The target was a GST C-terminal domain-containing protein from Paramecium, possibly just one domain of it. The site ran across strand, helix and loop, combining a polar patch of serine and glutamine with a hydrophobic isoleucine loop.

Target sequence: MELFLSTDLNSQFLTLLTHYTRLVSTGRVKLVVLSNQALKLNEEGIIKIPSIPSLVTEDAQILTNVFSIAQYLTNISFTERILIGADNQTLGQVLQVFEAQRKIQGEELVEAFLKHLESRVFFVTNHVTLADLFLYIHTYDVVSTWNDEQKAGKYVHFFRWFKQVQALPQIAEINRTLGRVDVKPASPFVDIQSIGKQKKQK

Starting 78-residue minibinder: SELERLIDELEENYKTMSHKEVKKLAKRIAKVIKESGFKNKKMIKAFEKQLKKFEKEPKSNEYVGTMIYVAKRILALL

Here is the predicted structure of the unmutated complex.
Amino acid sequence: MELFLSTDLNSQFLTLLTHYTRLVSTGRVKLVVLSNQALKLNEEGIIKIPSIPSLVTEDAQILTNVFSIAQYLTNISFTERILIGADNQTLGQVLQVFEAQRKIQGEELVEAFLKHLESRVFFVTNHVTLADLFLYIHTYDVVSTWNDEQKAGKYVHFFRWFKQVQALPQIAEINRTLGRVDVKPASPFVDIQSIGKQKKQK
Amino acid sequence: SELERLIDELEENYKTMSHKEVKKLAKRIAKVIKESGFKNKKMIKAFEKQLKKFEKEPKSNEYVGTMIYVAKRILALL
Repeated sequence: MELFLSTDLNSQFLTLLTHYTRLVSTGRVKLVVLSNQALKLNEEGIIKIPSIPSLVTEDAQILTNVFSIAQYLTNISFTERILIGADNQTLGQVLQVFEAQRKIQGEELVEAFLKHLESRVFFVTNHVTLADLFLYIHTYDVVSTWNDEQKAGKYVHFFRWFKQVQALPQIAEINRTLGRVDVKPASPFVDIQSIGKQKKQK
Repeated sequence: SELERLIDELEENYKTMSHKEVKKLAKRIAKVIKESGFKNKKMIKAFEKQLKKFEKEPKSNEYVGTMIYVAKRILALL
């Protein structure tokens, strides 16, 4: 089956997910990475794609919603019970992240979940779910701009969570593919007084 | 066919090839397409437009992926 992608964050998340679930390495999913103008080529009849991102299944079903695509991929890789969960509460909390991202981006998305992550190792459960993978991808650019005072101060618990997701073996491989590097930890000698006055950078 | 072989070579290797190596292989694909007598000028132009963008910018896997996909559609219609 073919997964049509470009360079947008939802495409990057689906790239991550297909590597995390080993669907690319086992040859079950082929990634078709296209330029931002691919939709115009489709309208002109030059190529055939339904949208970006989209999944064309072996049954010729076309999935165009990022969560629907992700759910399908977790189902066929037998990871759905782990990555989405077996109950409605877990599913609801995973969906909350996807729904928030449709309305808010970047800095606002970090702020929306800052308090939630204060007391949690992973977003929903004691292990990785789609919420962690999706939020990591959609917040990477913001977190990558943080200075030491931000990492050790207001955002310390978000950054702790971010580092845990980043430390997953598959994330290092995907970051190389996406031209990204691991975001470095804060220096242990950060001035405590400057933390309380640090303004958001970049 | 030579076109099929060149497309397969590009698809298998482009992520590890240099910008210059990708450009050289893509230009050869464009030449073979023109020499094939393929008549749909819109498809040829679409391939060449992606190659031109690839040449003007840092190496971009999405432009190469688009060239491969257009070239495969041309191959299917030959």

Initially, binder Q50 and T66 hydrogen-bonded to target S35, binder M43, A46 and V70 covered target I46, and binder E11 formed a salt bridge with target K30. Every mutation below was on the binder. All structures and binding effects came from computation, not experiment.

## Design 1: K53M and R73W

What K53M with R73W did to predicted binding was weaken it severely. K53 had hydrogen-bonded to target Q37, and R73 had sat near the like-charged target K48. Any relief from that repulsion was apparently outweighed, but no reliable binding pose emerged to show how.

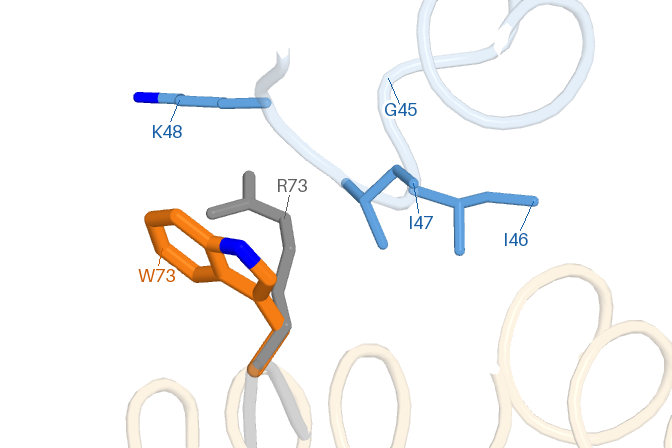
R73W overlaid on the earlier pose near target G45, I46, I47 and K48, with the old side chain gray, the new one orange and target residues blue. These views use one predicted model apiece and draw its polar contacts as dashes; some don't hold up in repeat predictions, and the text doesn't count them.

## Design 2: T66D and L77A

T66D with L77A appeared highly detrimental to modelled binding. In helix 4, T66 had hydrogen-bonded to target S35, including its backbone, while L77 had no lasting contact. The variant could not be placed with confidence. Burying a charge at position 66 was a plausible cause, though losing the leucine may also have loosened the fold.

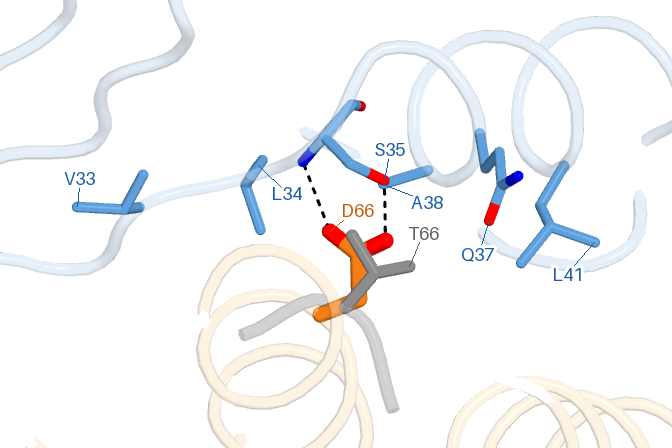
T66D with target V33, L34, S35, Q37, A38 and L41.

## Design 3: A46V and G65W

The A46V and G65W changes seemed to hurt predicted binding badly. A46 had rested against target I46, and G65 had grazed target V33 and L34. Both replacements added bulk, so crowding was a reasonable guess, but the complex was too uncertain to confirm it.

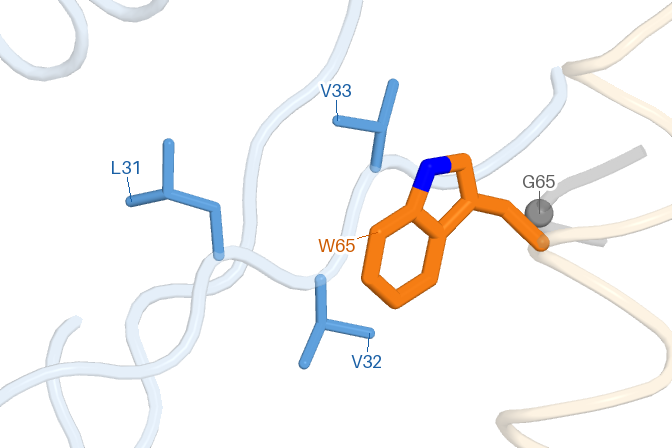
G65W with target L31, V32 and V33.

## Design 4: E62D and Y69W

What E62D with Y69W did to computed binding was weaken it greatly. E62 had lain against target T7, L34 and S35. Y69 had contacted target F4, V32, L34, I47 and I49 and hydrogen-bonded to the backbone of target K48. A shorter acid and a larger ring may have fitted poorly, though there was no trustworthy pose to inspect.

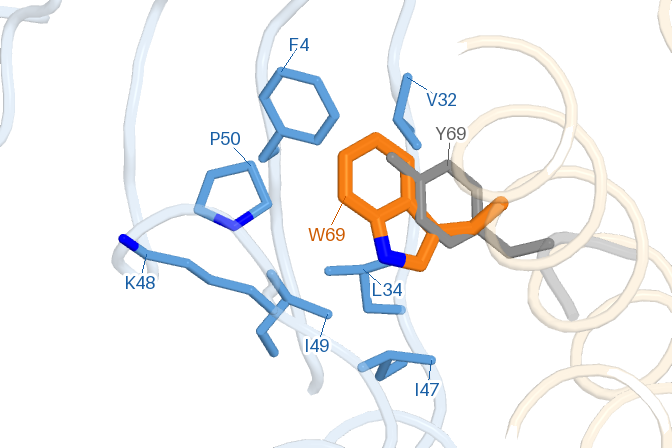
Y69W with target F4, V32, L34, I47, K48, I49 and P50.

## Design 5: M43W and K53T

M43W with K53T appeared very harmful to predicted binding. These helix 3 residues had met target I46 and Q37, respectively, and the variant found no convincing placement. Tryptophan is less adaptable than methionine and threonine lacks lysine's reach, so either could have been responsible.

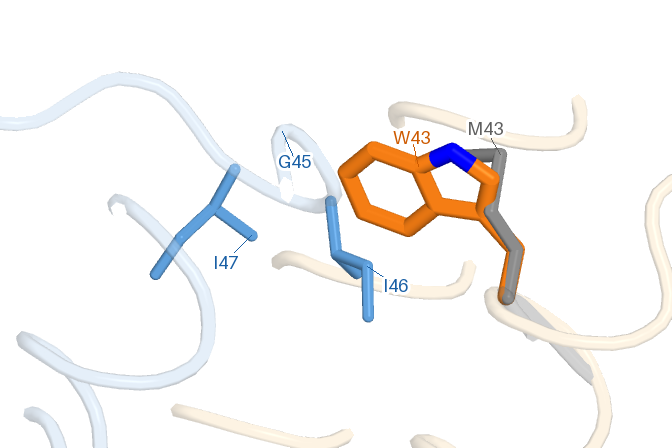
M43W overlaid on the earlier pose, with target G45, I46 and I47.

## Design 6: N61Q

The N61Q change seemed to help modelled binding, and this design replaced the start as the running best. N61 had only brushed target V33; the longer glutamine brushed target T177 too, and binder M43 gained packing against target I47. Such light contacts did not clearly explain the gain.

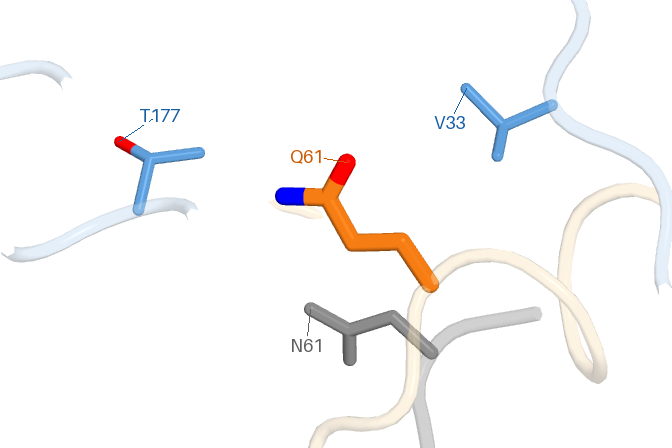
N61Q with target V33 and T177.

## Design 7: A46G

What A46G did to predicted binding was weaken it. In the running best, A46 sat against target L41, which glycine hardly reached, and binder M43 shifted from target I47 to I46. Removing the methyl group probably cost both hydrophobic contact and helix stability.

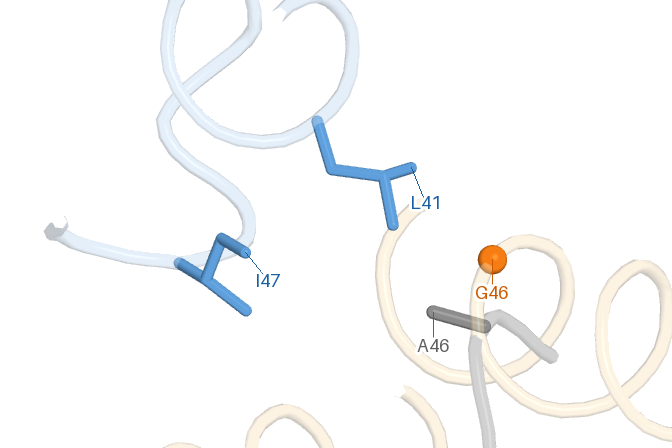
A46G with target L41 and I47.

## Design 8: Y63S and T66I

Y63S with T66I appeared strongly detrimental to computed binding. Y63 had leaned on target S35, the residue T66 hydrogen-bonded to. Serine gave up the ring and isoleucine the hydroxyl, which may together explain why no dependable pose remained.

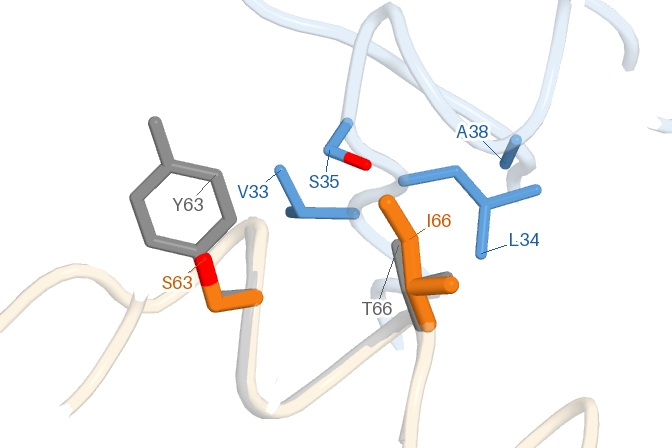
T66I and Y63S overlaid on the earlier pose, with target V33, L34, S35 and A38.

## Design 9: A46M and G65S

The A46M and G65S changes seemed to hurt greatly in the prediction. A46 had contacted target L41 and G65 had skimmed target V33 and L34, but the new contacts could not be assigned. As in design 3, both positions grew, suggesting that at least one had little spare room.

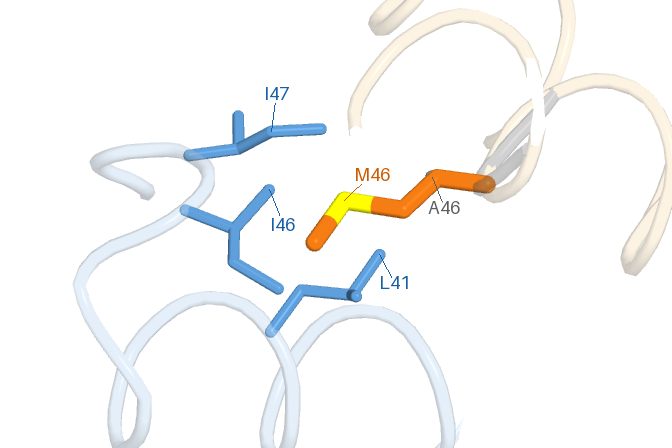
A46M overlaid on the earlier pose, with target L41, I46 and I47.

## Design 10: E62D

What E62D alone did to modelled binding was weaken it. Glutamate had touched target T7 and S35, whereas aspartate touched target V33 and S35. The charge was unchanged, so the shorter reach and lost contact with target T7 were likelier causes.

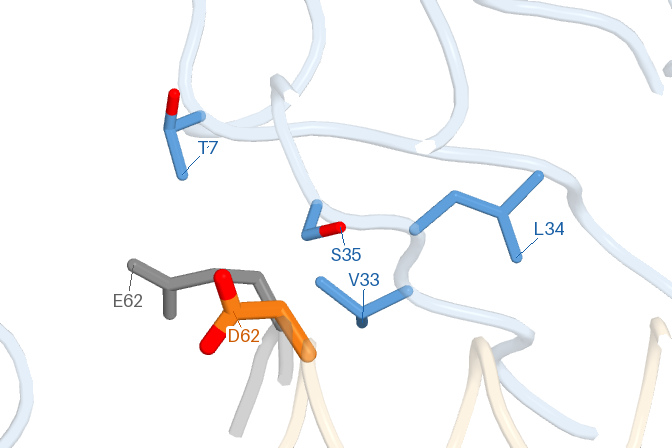
E62D with target T7, V33, L34 and S35.

## Design 11: K53L and V70I

K53L with V70I appeared beneficial to predicted binding, and both joined N61Q in the running best. Leucine settled against target Q37, which K53 had by then only grazed, and isoleucine kept valine's contact with target I47. Binder K49 gained a hydrogen bond to target Q37, while binder Y69 lost its packing with target F4. Fuller nonpolar packing may have helped, but neither mutation was tested alone.

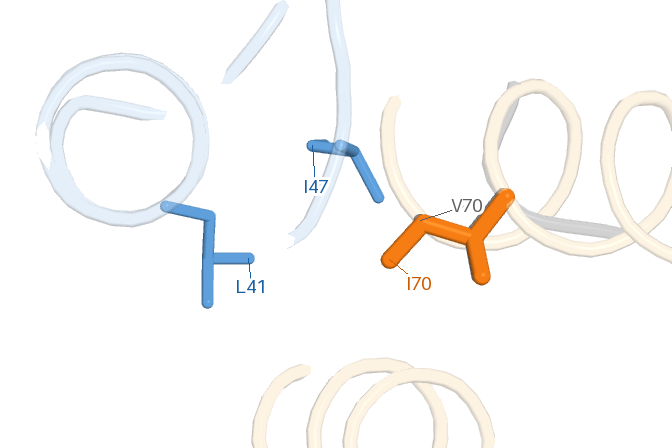
V70I with target L41 and I47.

## Design 12: A76E

The A76E change seemed to hurt computed binding severely. Neither side chain made a consistent target contact, so the cause was unclear. Elsewhere, binder E11, K42 and M43 lost packing with target K30, I46 and I47, respectively, while binder M43 and E62 gained other contacts. The new charge may have shifted how the binder sat.

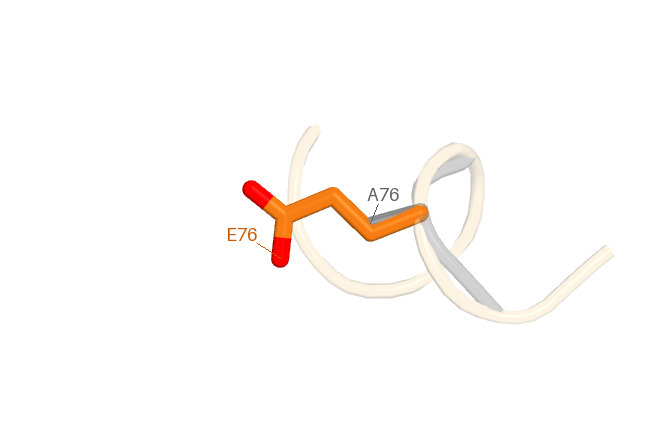
A76E with the old binder overlaid on the new pose and no target residue near enough to draw.

## Design 13: E11M and T66Q

What E11M with T66Q did to predicted binding was weaken it drastically. Methionine could not keep the salt bridge to target K30, and glutamine was perhaps too long to reproduce threonine's hydrogen bonding to target S35. As with the other T66 replacements, the pose became unreliable.

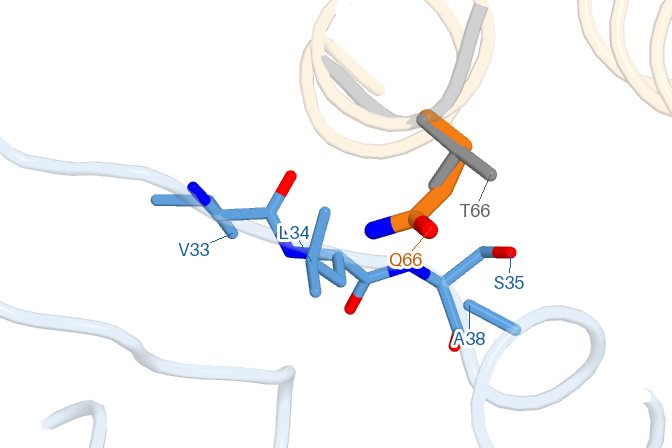
T66Q overlaid on the earlier pose, with target V33, L34, S35 and A38.

## Design 14: E62I

E62I appeared detrimental to modelled binding. Isoleucine kept the contacts with target V33 and S35 but traded target T7 for L34, and binder K49 lost its hydrogen bond to target Q37. Aspartate had also missed target T7, which again suggested that glutamate's length mattered.

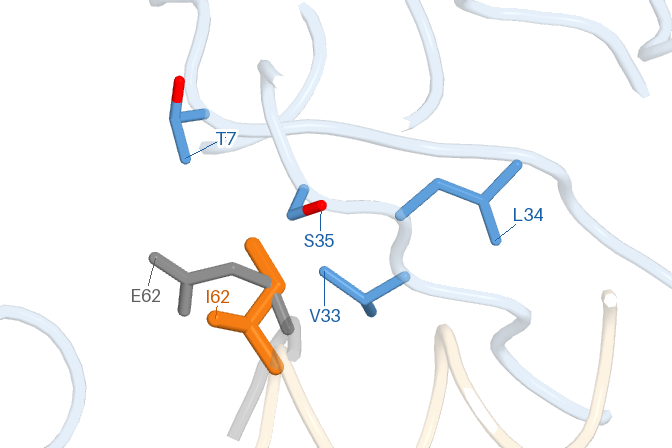
E62I with target T7, V33, L34 and S35.

## Design 15: E11D and Q50F

The E11D and Q50F changes seemed to help predicted binding, and both were carried forward. D11 retained the salt bridge to target K30 without glutamate's packing. F50 replaced a hydrogen bond to target S35 with packing across target S35, Q37 and A38.

Binder Y63 took over from K49 in hydrogen-bonding to target Q37. Binder E62 lost its packing with target V33, and binder T66 kept only its bond to the backbone of target S35. The broad aromatic surface may have outweighed those losses, although its effect could not be separated from E11D's.

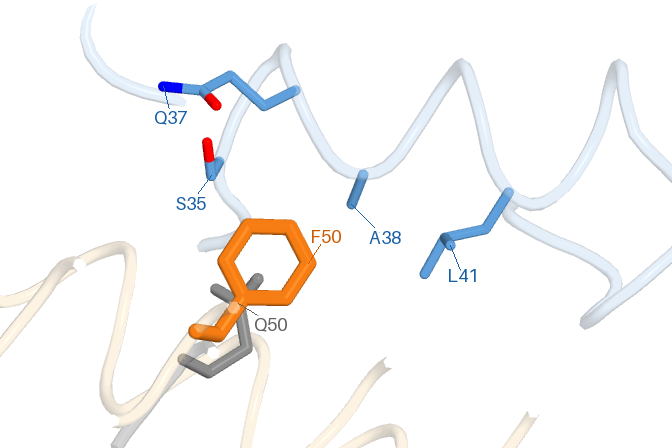
Q50F with target S35, Q37, A38 and L41.

## Design 16: Y69A and A76E

What Y69A with A76E did to computed binding was strengthen it, and both entered the running best. Y69 had contacted target F4, L34, I49 and P50 and hydrogen-bonded to the backbone of target K48; alanine simply met target I47. Position 76 went from no stable contact to a glancing one with the oppositely charged target K48.

Binder K15 gained a hydrogen bond to the backbone of target L31. Binder M43 and A46 moved from target I47 and L41 onto I46, and binder F50 lost target A38. Removing the ring may have let the binder reseat and accommodate E76, unlike in design 12, though E11D and Q50F had also arrived since then.

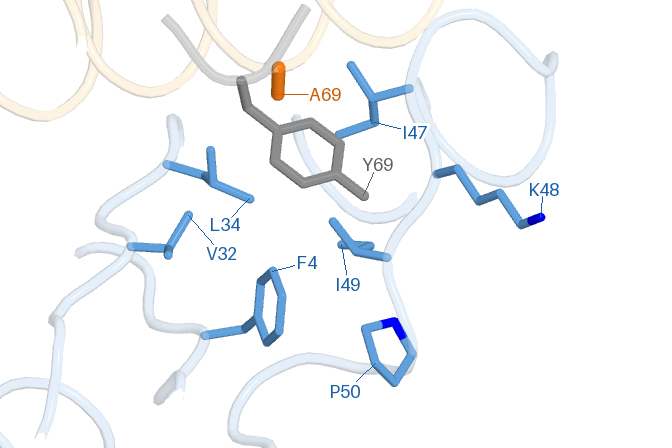
Y69A with target F4, V32, L34, I47, K48, I49 and P50.

## The overall best and what the target wanted

Design 16 was the best overall, carrying E11D, Q50F, K53L, N61Q, Y69A, V70I and A76E. It was predicted to bind far better than the start, with a confidently modelled interface.

Final sequence: SELERLIDELDENYKTMSHKEVKKLAKRIAKVIKESGFKNKKMIKAFEKFLKLFEKEPKSQEYVGTMIAIAKRILELL

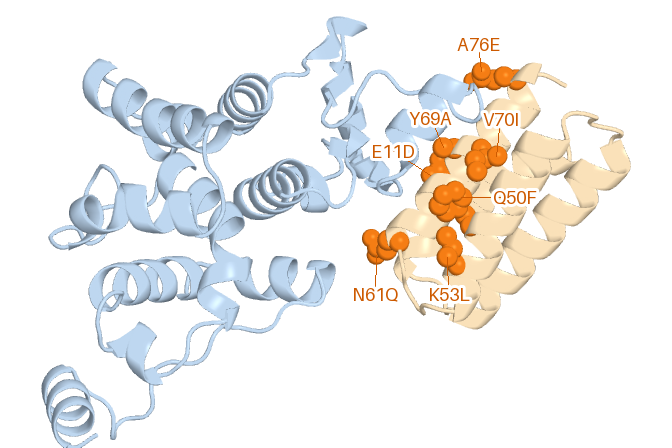
The final complex, with the target pale blue, the binder pale orange and side chains that differ from the start as orange spheres.

Around target S35 and Q37, the predictions favored a binder with threonine at 66 for hydrogen bonding, glutamate at 62 long enough to reach target T7, and phenylalanine at 50 for packing. Over target I46 and I47, they favored a nonpolar face built from binder M43, A46, A69 and I70, with small side chains at 46 and 69. On helix 1, an acid at 11 paired with target K30, and binder K15 reached the backbone of target L31.

The predictions argued against aspartate or isoleucine at binder position 62, glycine at 46, enlarging 46 and 65 together, and adding E76 without regard to its surroundings. Every design that replaced T66 or introduced tryptophan also fared far worse, although each carried a second mutation. Overall, the modelled preference was for a close-fitting hydrophobic face over the target's isoleucine loop, with polar anchors kept at target S35 and K30.